Client: My target is the head decoration protein from Weeksellaceae: MYIERKQEETPATSILHKVADIPNGVTIKTTGLANGTVIAEATPLYPDANGLYAVLGTAKVVEVAAANAVNYSVAKGHTLLVGQKLYKDASTNVDISAINTTDPTKDVVTVSATLGAKAIGGLLSQGNVAQSVAITGESHTVQAGRNVFASGWVIAVVNKNMSPEPANKPALVQYV

The starting minibinder is: SKELEERMEFFLKLAKNFEKRVMTSKFVNPPPWKRIWRFQLRELKKEIYKFPKDSKLFKKMKRILKRIERKLQ

The predicted pose of the binder on its target:
Amino acid sequence: MYIERKQEETPATSILHKVADIPNGVTIKTTGLANGTVIAEATPLYPDANGLYAVLGTAKVVEVAAANAVNYSVAKGHTLLVGQKLYKDASTNVDISAINTTDPTKDVVTVSATLGAKAIGGLLSQGNVAQSVAITGESHTVQAGRNVFASGWVIAVVNKNMSPEPANKPALVQYV
Amino acid sequence: SKELEERMEFFLKLAKNFEKRVMTSKFVNPPPWKRIWRFQLRELKKEIYKFPKDSKLFKKMKRILKRIERKLQ
């Protein structure tokens, strides 16, 4: 039994402790997310008026952006959608006006006003949502046209080095 | 025990952070957010009420939970 695990890596997991979940899990809308998009473990979720959930959109910056930039190069496989607002600061969000996907190595996110300078590895995060409530307990791959069923954890501890704390994190999830 | 105390301190920090979020958020009253916050409070109470009731840490957490509960009435 145990001898079958010859090349097992100890998986590095984002969630250190799972404490309390939403009974019977959650259904996540995937509208607009590309086929093959990974909703990673510990992805924050927020509810809609119909009892479904949406992913709190994020993207990882892959090219330095200047202080006055309105175009941000991000890694493929992000969860941002045109029409979302991005967090700039506690009182300010900016609109995503376009996402250009023509380059095979990156996407370019265009915003209505600068988010300021960004270093490689910086995070763009969806803002102006009421509040994220839970995180996913496991990873899921989007199949276009299908919603995702997931576990939703409302009380948990997350490794901030593996899943960075977004501006609009769930209230009872602690990043350590 | 040391492990119990560490778990109690962890939940005390969660309770304090939740109180701050509830007291400062613009989204307390619009539906469905009040229901969501009441659900989160209930789950937090379930965990906190597992601790020894005579503990100073428990009593501290209980006072925080009562303040949150009043705000969410």

Consultant: Every structure and binding verdict here comes from computation rather than experiment.

Client: My colleague thinks the F27->L/F39->E mutant binds more poorly than the starting design, our reference. Is that true?

Consultant: Yes, it is predicted to bind more poorly. Binder loop residue 27 loses target A130, and residue 39, in the second helix, loses target I22 and V154. A charged glutamate probably suits that nonpolar patch badly, though either substitution could be responsible.

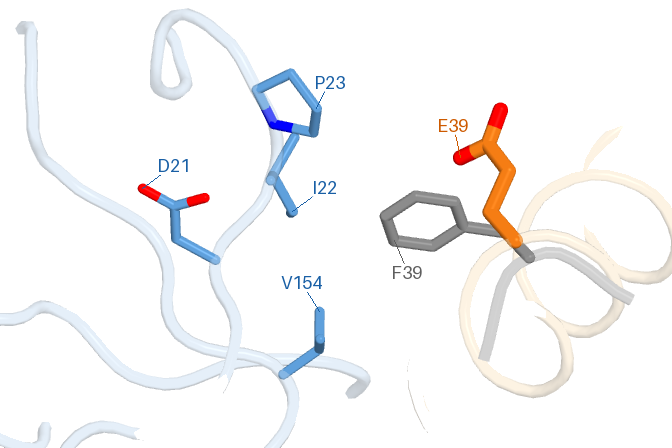
F39->E beside target D21, I22, P23 and V154, with the old side chain gray, the new one orange and the target blue. Dashes in these pictures mark polar contacts in a single prediction; a bond that most other predictions lack is treated as absent in the text.

Client: Can W33->Y out-bind the reference?

Consultant: Yes, in the model it can. In the binder's second helix, tryptophan lies against target P47, A130 and Q131. Tyrosine trades A130 for V133 and hydrogen-bonds to the Q131 backbone, while binder Q40 gains a backbone bond to V133. A smaller ring with a hydroxyl seems to fit better. This mutant becomes the reference.

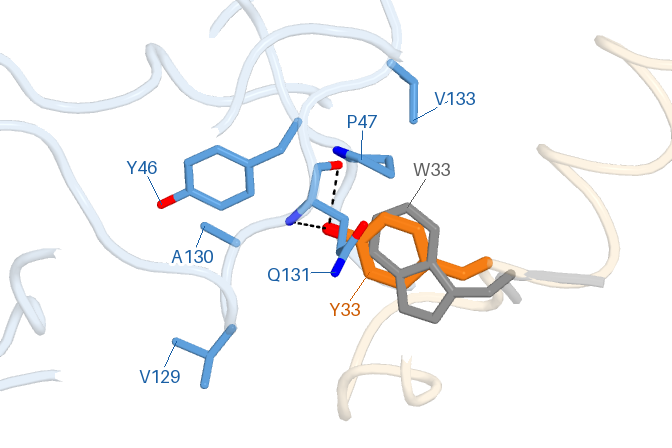
W33->Y with target P47, A130, Q131 and V133.

Client: Is the V28->A/E43->L/E47->M version a better binder?

Consultant: No, it is predicted to be poorer. Binder L43 adds target V154 and I155 to its A20 contact, but M47 only grazes target V19, and A28 loses a faint contact. The binder shifts and its Y33 loses the hydrogen bond, which may outweigh the added nonpolar packing.

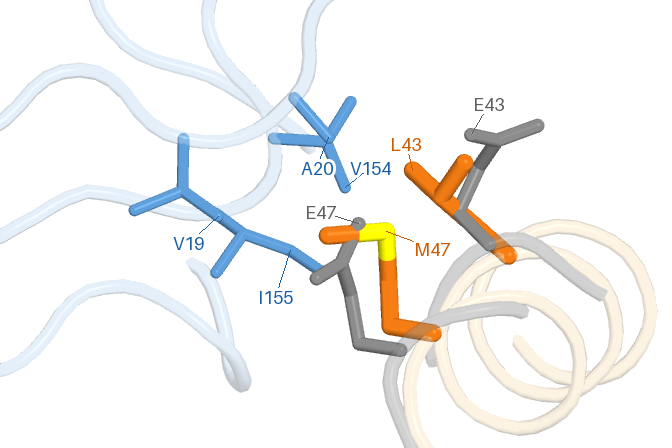
E43->L/E47->M with target V19, A20, V154 and I155.

Client: Does F18->L/S25->I/L44->I make the binder better or worse?

Consultant: Worse, by prediction. Binder residue 18 still meets target L172, but isoleucine at loop position 25 cannot make serine's hydrogen bond to target Q131. Binder I44, branched nearer its backbone than leucine, keeps L172 but loses target I155. Either loss could matter.

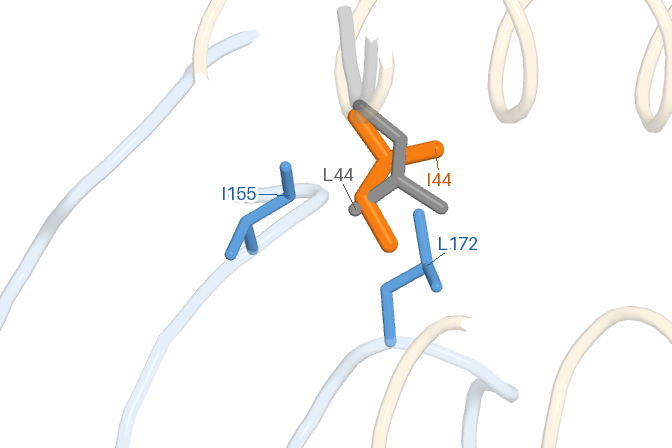
L44->I with target I155 and L172.

Client: Does K13->R/I36->Q bind more poorly, as my colleague suspects?

Consultant: No, it is predicted to bind more strongly. Binder residue 13 only brushes target Q174 either way. At 36, glutamine gives up target P47, keeps V133 and hydrogen-bonds to Y53. Binder R21 also gains a bond to target Q131. The new polar contacts plausibly help, and both substitutions enter the reference.

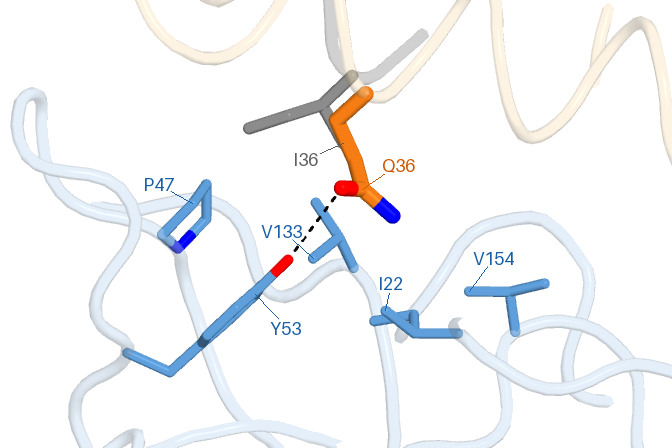
I36->Q with target P47, Y53 and V133.

Client: Can F18->L/Q40->M beat the reference?

Consultant: No, its computed binding falls far short. Binder L18 keeps target L172 but loses A171. Methionine at 40 cannot replace glutamine's bond to the target V133 backbone, and leaves V154 and L172 for Q131, V133 and A171. The binder moves, and its loop loses contacts at K26 and F27.

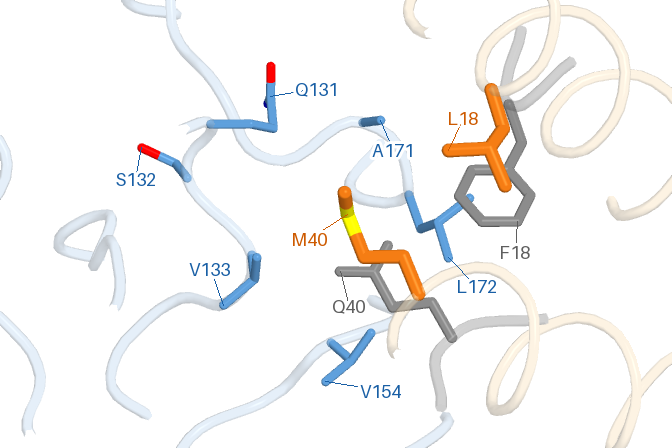
Q40->M/F18->L with target Q131, V133, V154, A171 and L172.

Client: My supervisor asks whether E6->Y/R21->Q/P30->E is a better binder.

Consultant: Yes, the prediction favors it. Binder positions 6 and 30 make no lasting target contact before or after. Q21 loses arginine's bond to target Q131 but still packs there and bonds to the K169 backbone, without putting a positive charge near that lysine. Relieved repulsion is a plausible, unisolated cause. All three substitutions carry forward.

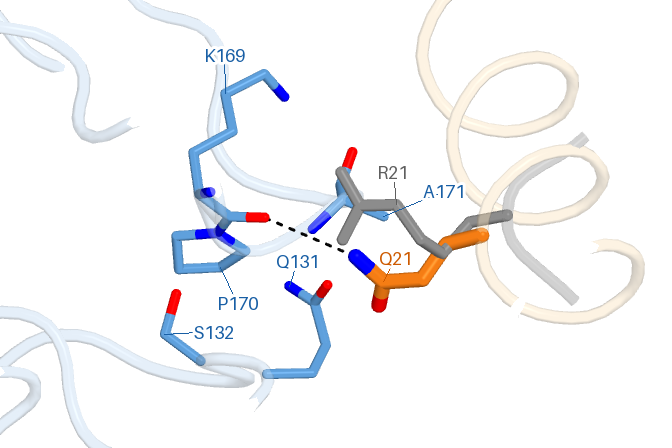
R21->Q with target Q131, K169 and A171.

Client: Is the binder better or worse with P32->S/E43->V?

Consultant: Neither; predicted binding stays comparable. Binder S32 keeps target P47 but loses D48 and A49, and V43 only skims A20. Those contacts seem dispensable, although binder Q40 regains a bond to the target V133 backbone, which may compensate. The reference stands.

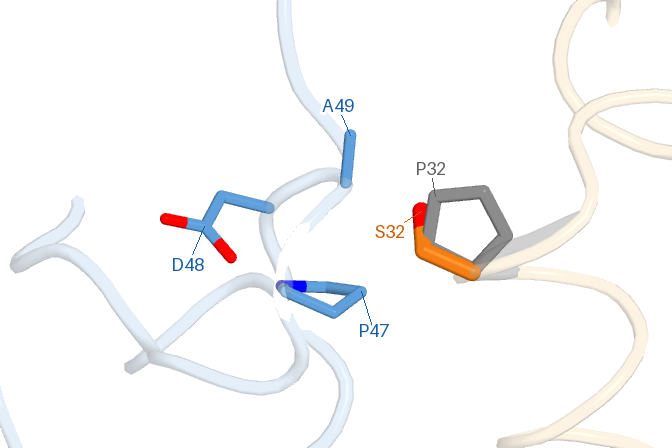
P32->S with target P47, D48 and A49.

Client: My colleague expects F18->I/E43->A/E47->D to bind more poorly. Does it?

Consultant: Yes, far more poorly in the prediction, which finds no reliable placement for the binder. In the reference these residues meet target A171 and L172, A20, and V19, respectively. Smaller side chains may fail to reach, but there are no trustworthy new contacts to check.

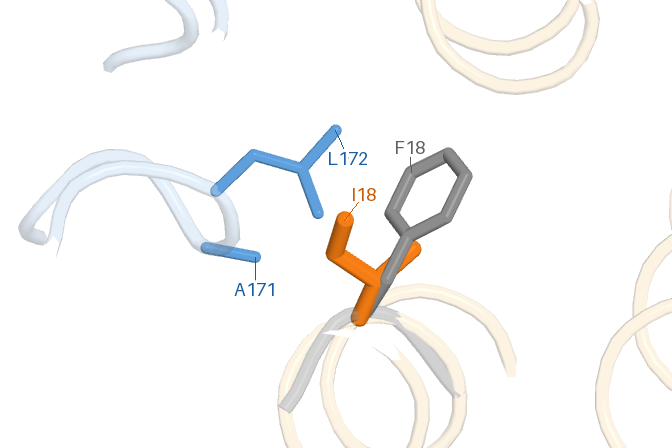
F18->I laid onto the reference pose, with target A171 and L172.

Client: Can R35->Q/W37->R/F39->W out-bind the reference?

Consultant: No, it is expected to fall far short. Binder residue 35 loses only a slight touch on target A49. Arginine at 37 abandons tryptophan's packing on target Q131 and V133, and the bulkier W39 keeps I22 but loses P23 and V154. Losing so much ring packing probably hurts.

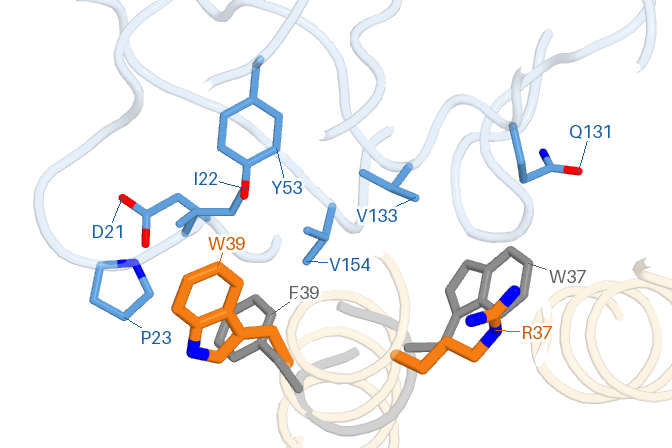
F39->W/W37->R with target I22, P23, Q131, V133 and V154.

Client: Is R13->K/P32->A/Q36->M a better binder?

Consultant: No, they are modelled as on par, so the reference stays. Binder K13 rests on target Q174, while A32 retains only P47. M36 loses the bond to target Y53 but packs against I22, P47, Y53 and V133, suggesting that broader packing can replace that bond.

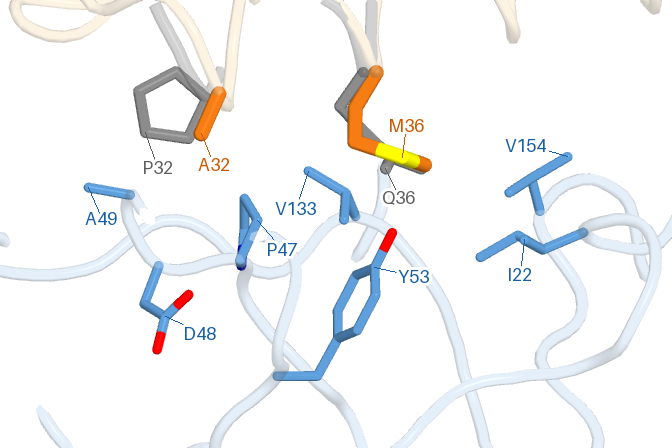
Q36->M/P32->A with target I22, P47, Y53 and V133.

Client: Does L14->V/F18->Y/R35->K help or hurt?

Consultant: It hurts predicted binding. Binder V14 still meets target L172, Y18 keeps A171 and L172, and K35 loses only a marginal contact. Binder N17, Q21 and W37 each lose some packing, but the substituted residues' own contacts explain little.

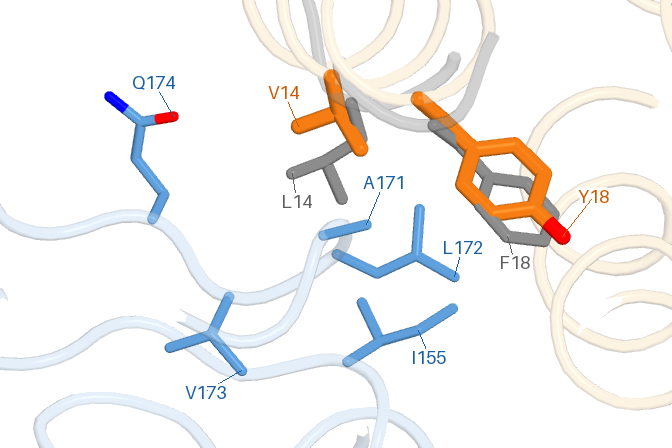
L14->V/F18->Y with target A171 and L172.

Client: Is my colleague right that L14->E weakens binding?

Consultant: No, predicted binding is comparable. In the binder's first helix, glutamate still packs on target L172 and adds a hydrogen bond to Q174. That may offset binder N17 and F18 losing target A171. The reference keeps leucine.

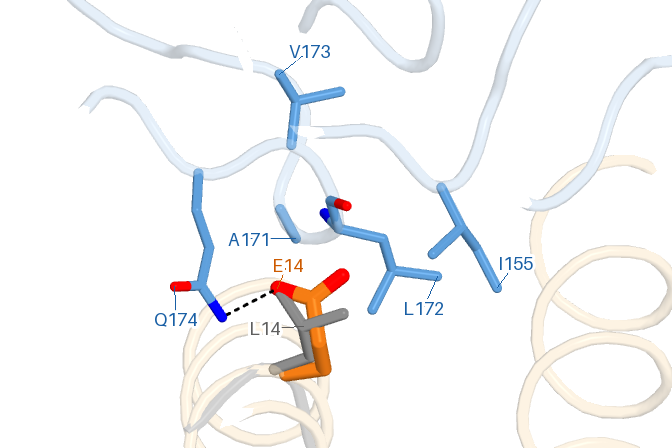
L14->E with target A171, L172 and Q174.

Client: Can P32->Y/F39->Y outdo the reference?

Consultant: No, the model gives a tie, and neither is kept. Binder Y32 covers target P47, D48 and A49 as proline does. Y39 keeps target P23 and exchanges I22 and V154 for a bond to the D21 backbone, apparently an even trade.

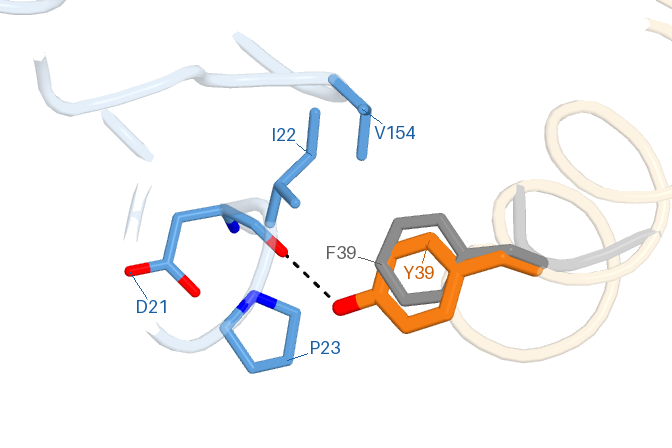
F39->Y with target D21, I22, P23 and V154.

Client: Is the P32->W/Q40->V version a better binder?

Consultant: No, it is predicted to be far poorer. Binder W32 keeps proline's contacts and adds target A130, while the short, nonpolar V40 keeps L172 but swaps V154 for V133. Since position 32 tolerates several side chains, I suspect V40, though tryptophan's bulk could contribute.

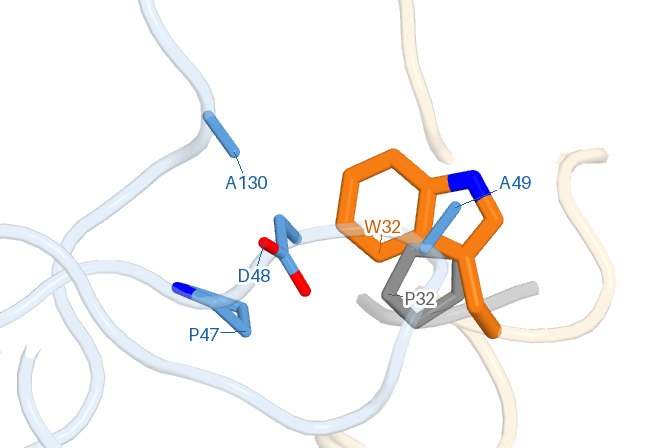
P32->W with target P47, D48, A49 and A130.

Client: Does Y33->S/Q36->I/L44->G give a better or a worse binder?

Consultant: A far worse one by prediction, with no dependable bound structure. The substitutions remove the ring against target P47, Q131 and V133, the amide bonded to Y53, and the leucine on I155 and L172. Glycine may also destabilize the binder's helix.

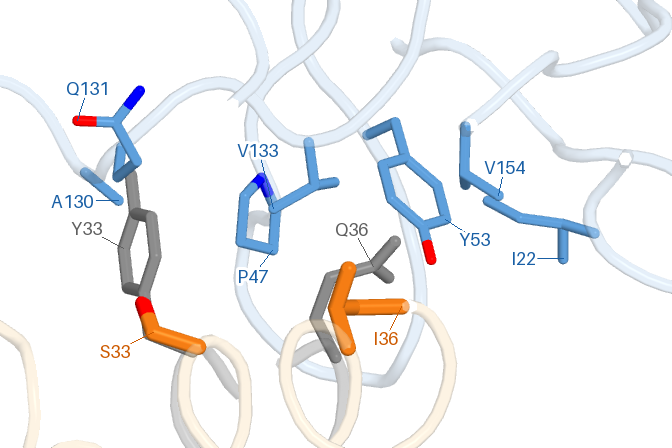
Q36->I/Y33->S with target P47, Y53, Q131 and V133.

Client: My colleague thinks F27->Y/Q36->R binds more poorly. Is that so?

Consultant: Yes, far more poorly in the model. Binder Y27 trades packing on target N128 and A130 for backbone bonds to N128 and V129. R36 still bonds to target Y53 and adds I22. These contacts do not explain the drop, though a charge beside nonpolar I22 and V133 might be costly.

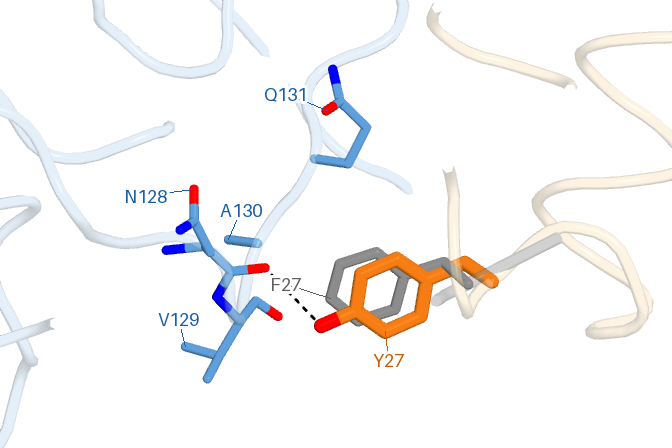
F27->Y with target N128, V129, A130 and Q131.

Client: Which design is best overall?

Consultant: The one carrying E6->Y/K13->R/R21->Q/P30->E/W33->Y/I36->Q. It has a confidently modelled interface and is predicted to bind far better than the start: SKELEYRMEFFLRLAKNFEKQVMTSKFVNEPPYKRQWRFQLRELKKEIYKFPKDSKLFKKMKRILKRIERKLQ

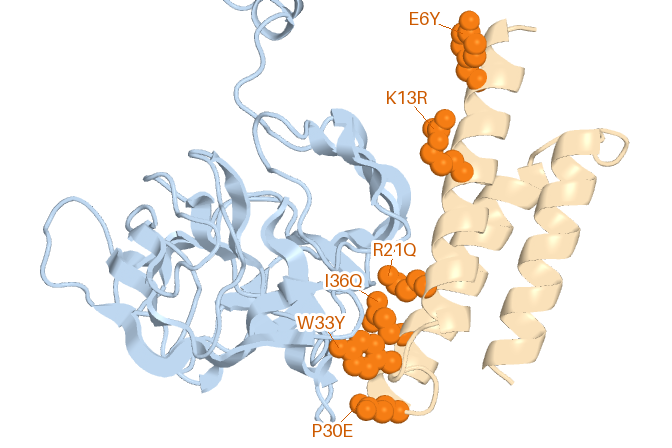
The final complex, with the target pale blue, the binder pale orange and side chains that differ from the start as orange spheres.

Client: What does this target want from a binder?

Consultant: The predictions favor nonpolar packing supported by neutral hydrogen-bonding groups. The clearest case is binder Y33, against target P47, Q131 and V133. The other preferences mostly rest on combined substitutions, so they are less certain.

In the binder's second helix, they favor glutamine or methionine at 36 by target Y53, W37 on Q131 and V133, phenylalanine or tyrosine at 39 by P23, Q40 on V154 and L172, and L44 on I155 and L172. Elsewhere, they favor binder F18 on target A171 and L172, neutral Q21 near K169, and F27 along target residues 128 to 131. Binder position 32 accepts serine, alanine or tyrosine, and 14 accepts glutamate.

The predictions argue against replacing binder F18, F27 or Q40, shrinking Y33 or L44, or putting charges at 36, 37 or 39. Extra contacts alone do not ensure better predicted binding, especially when the binder shifts and loses existing ones.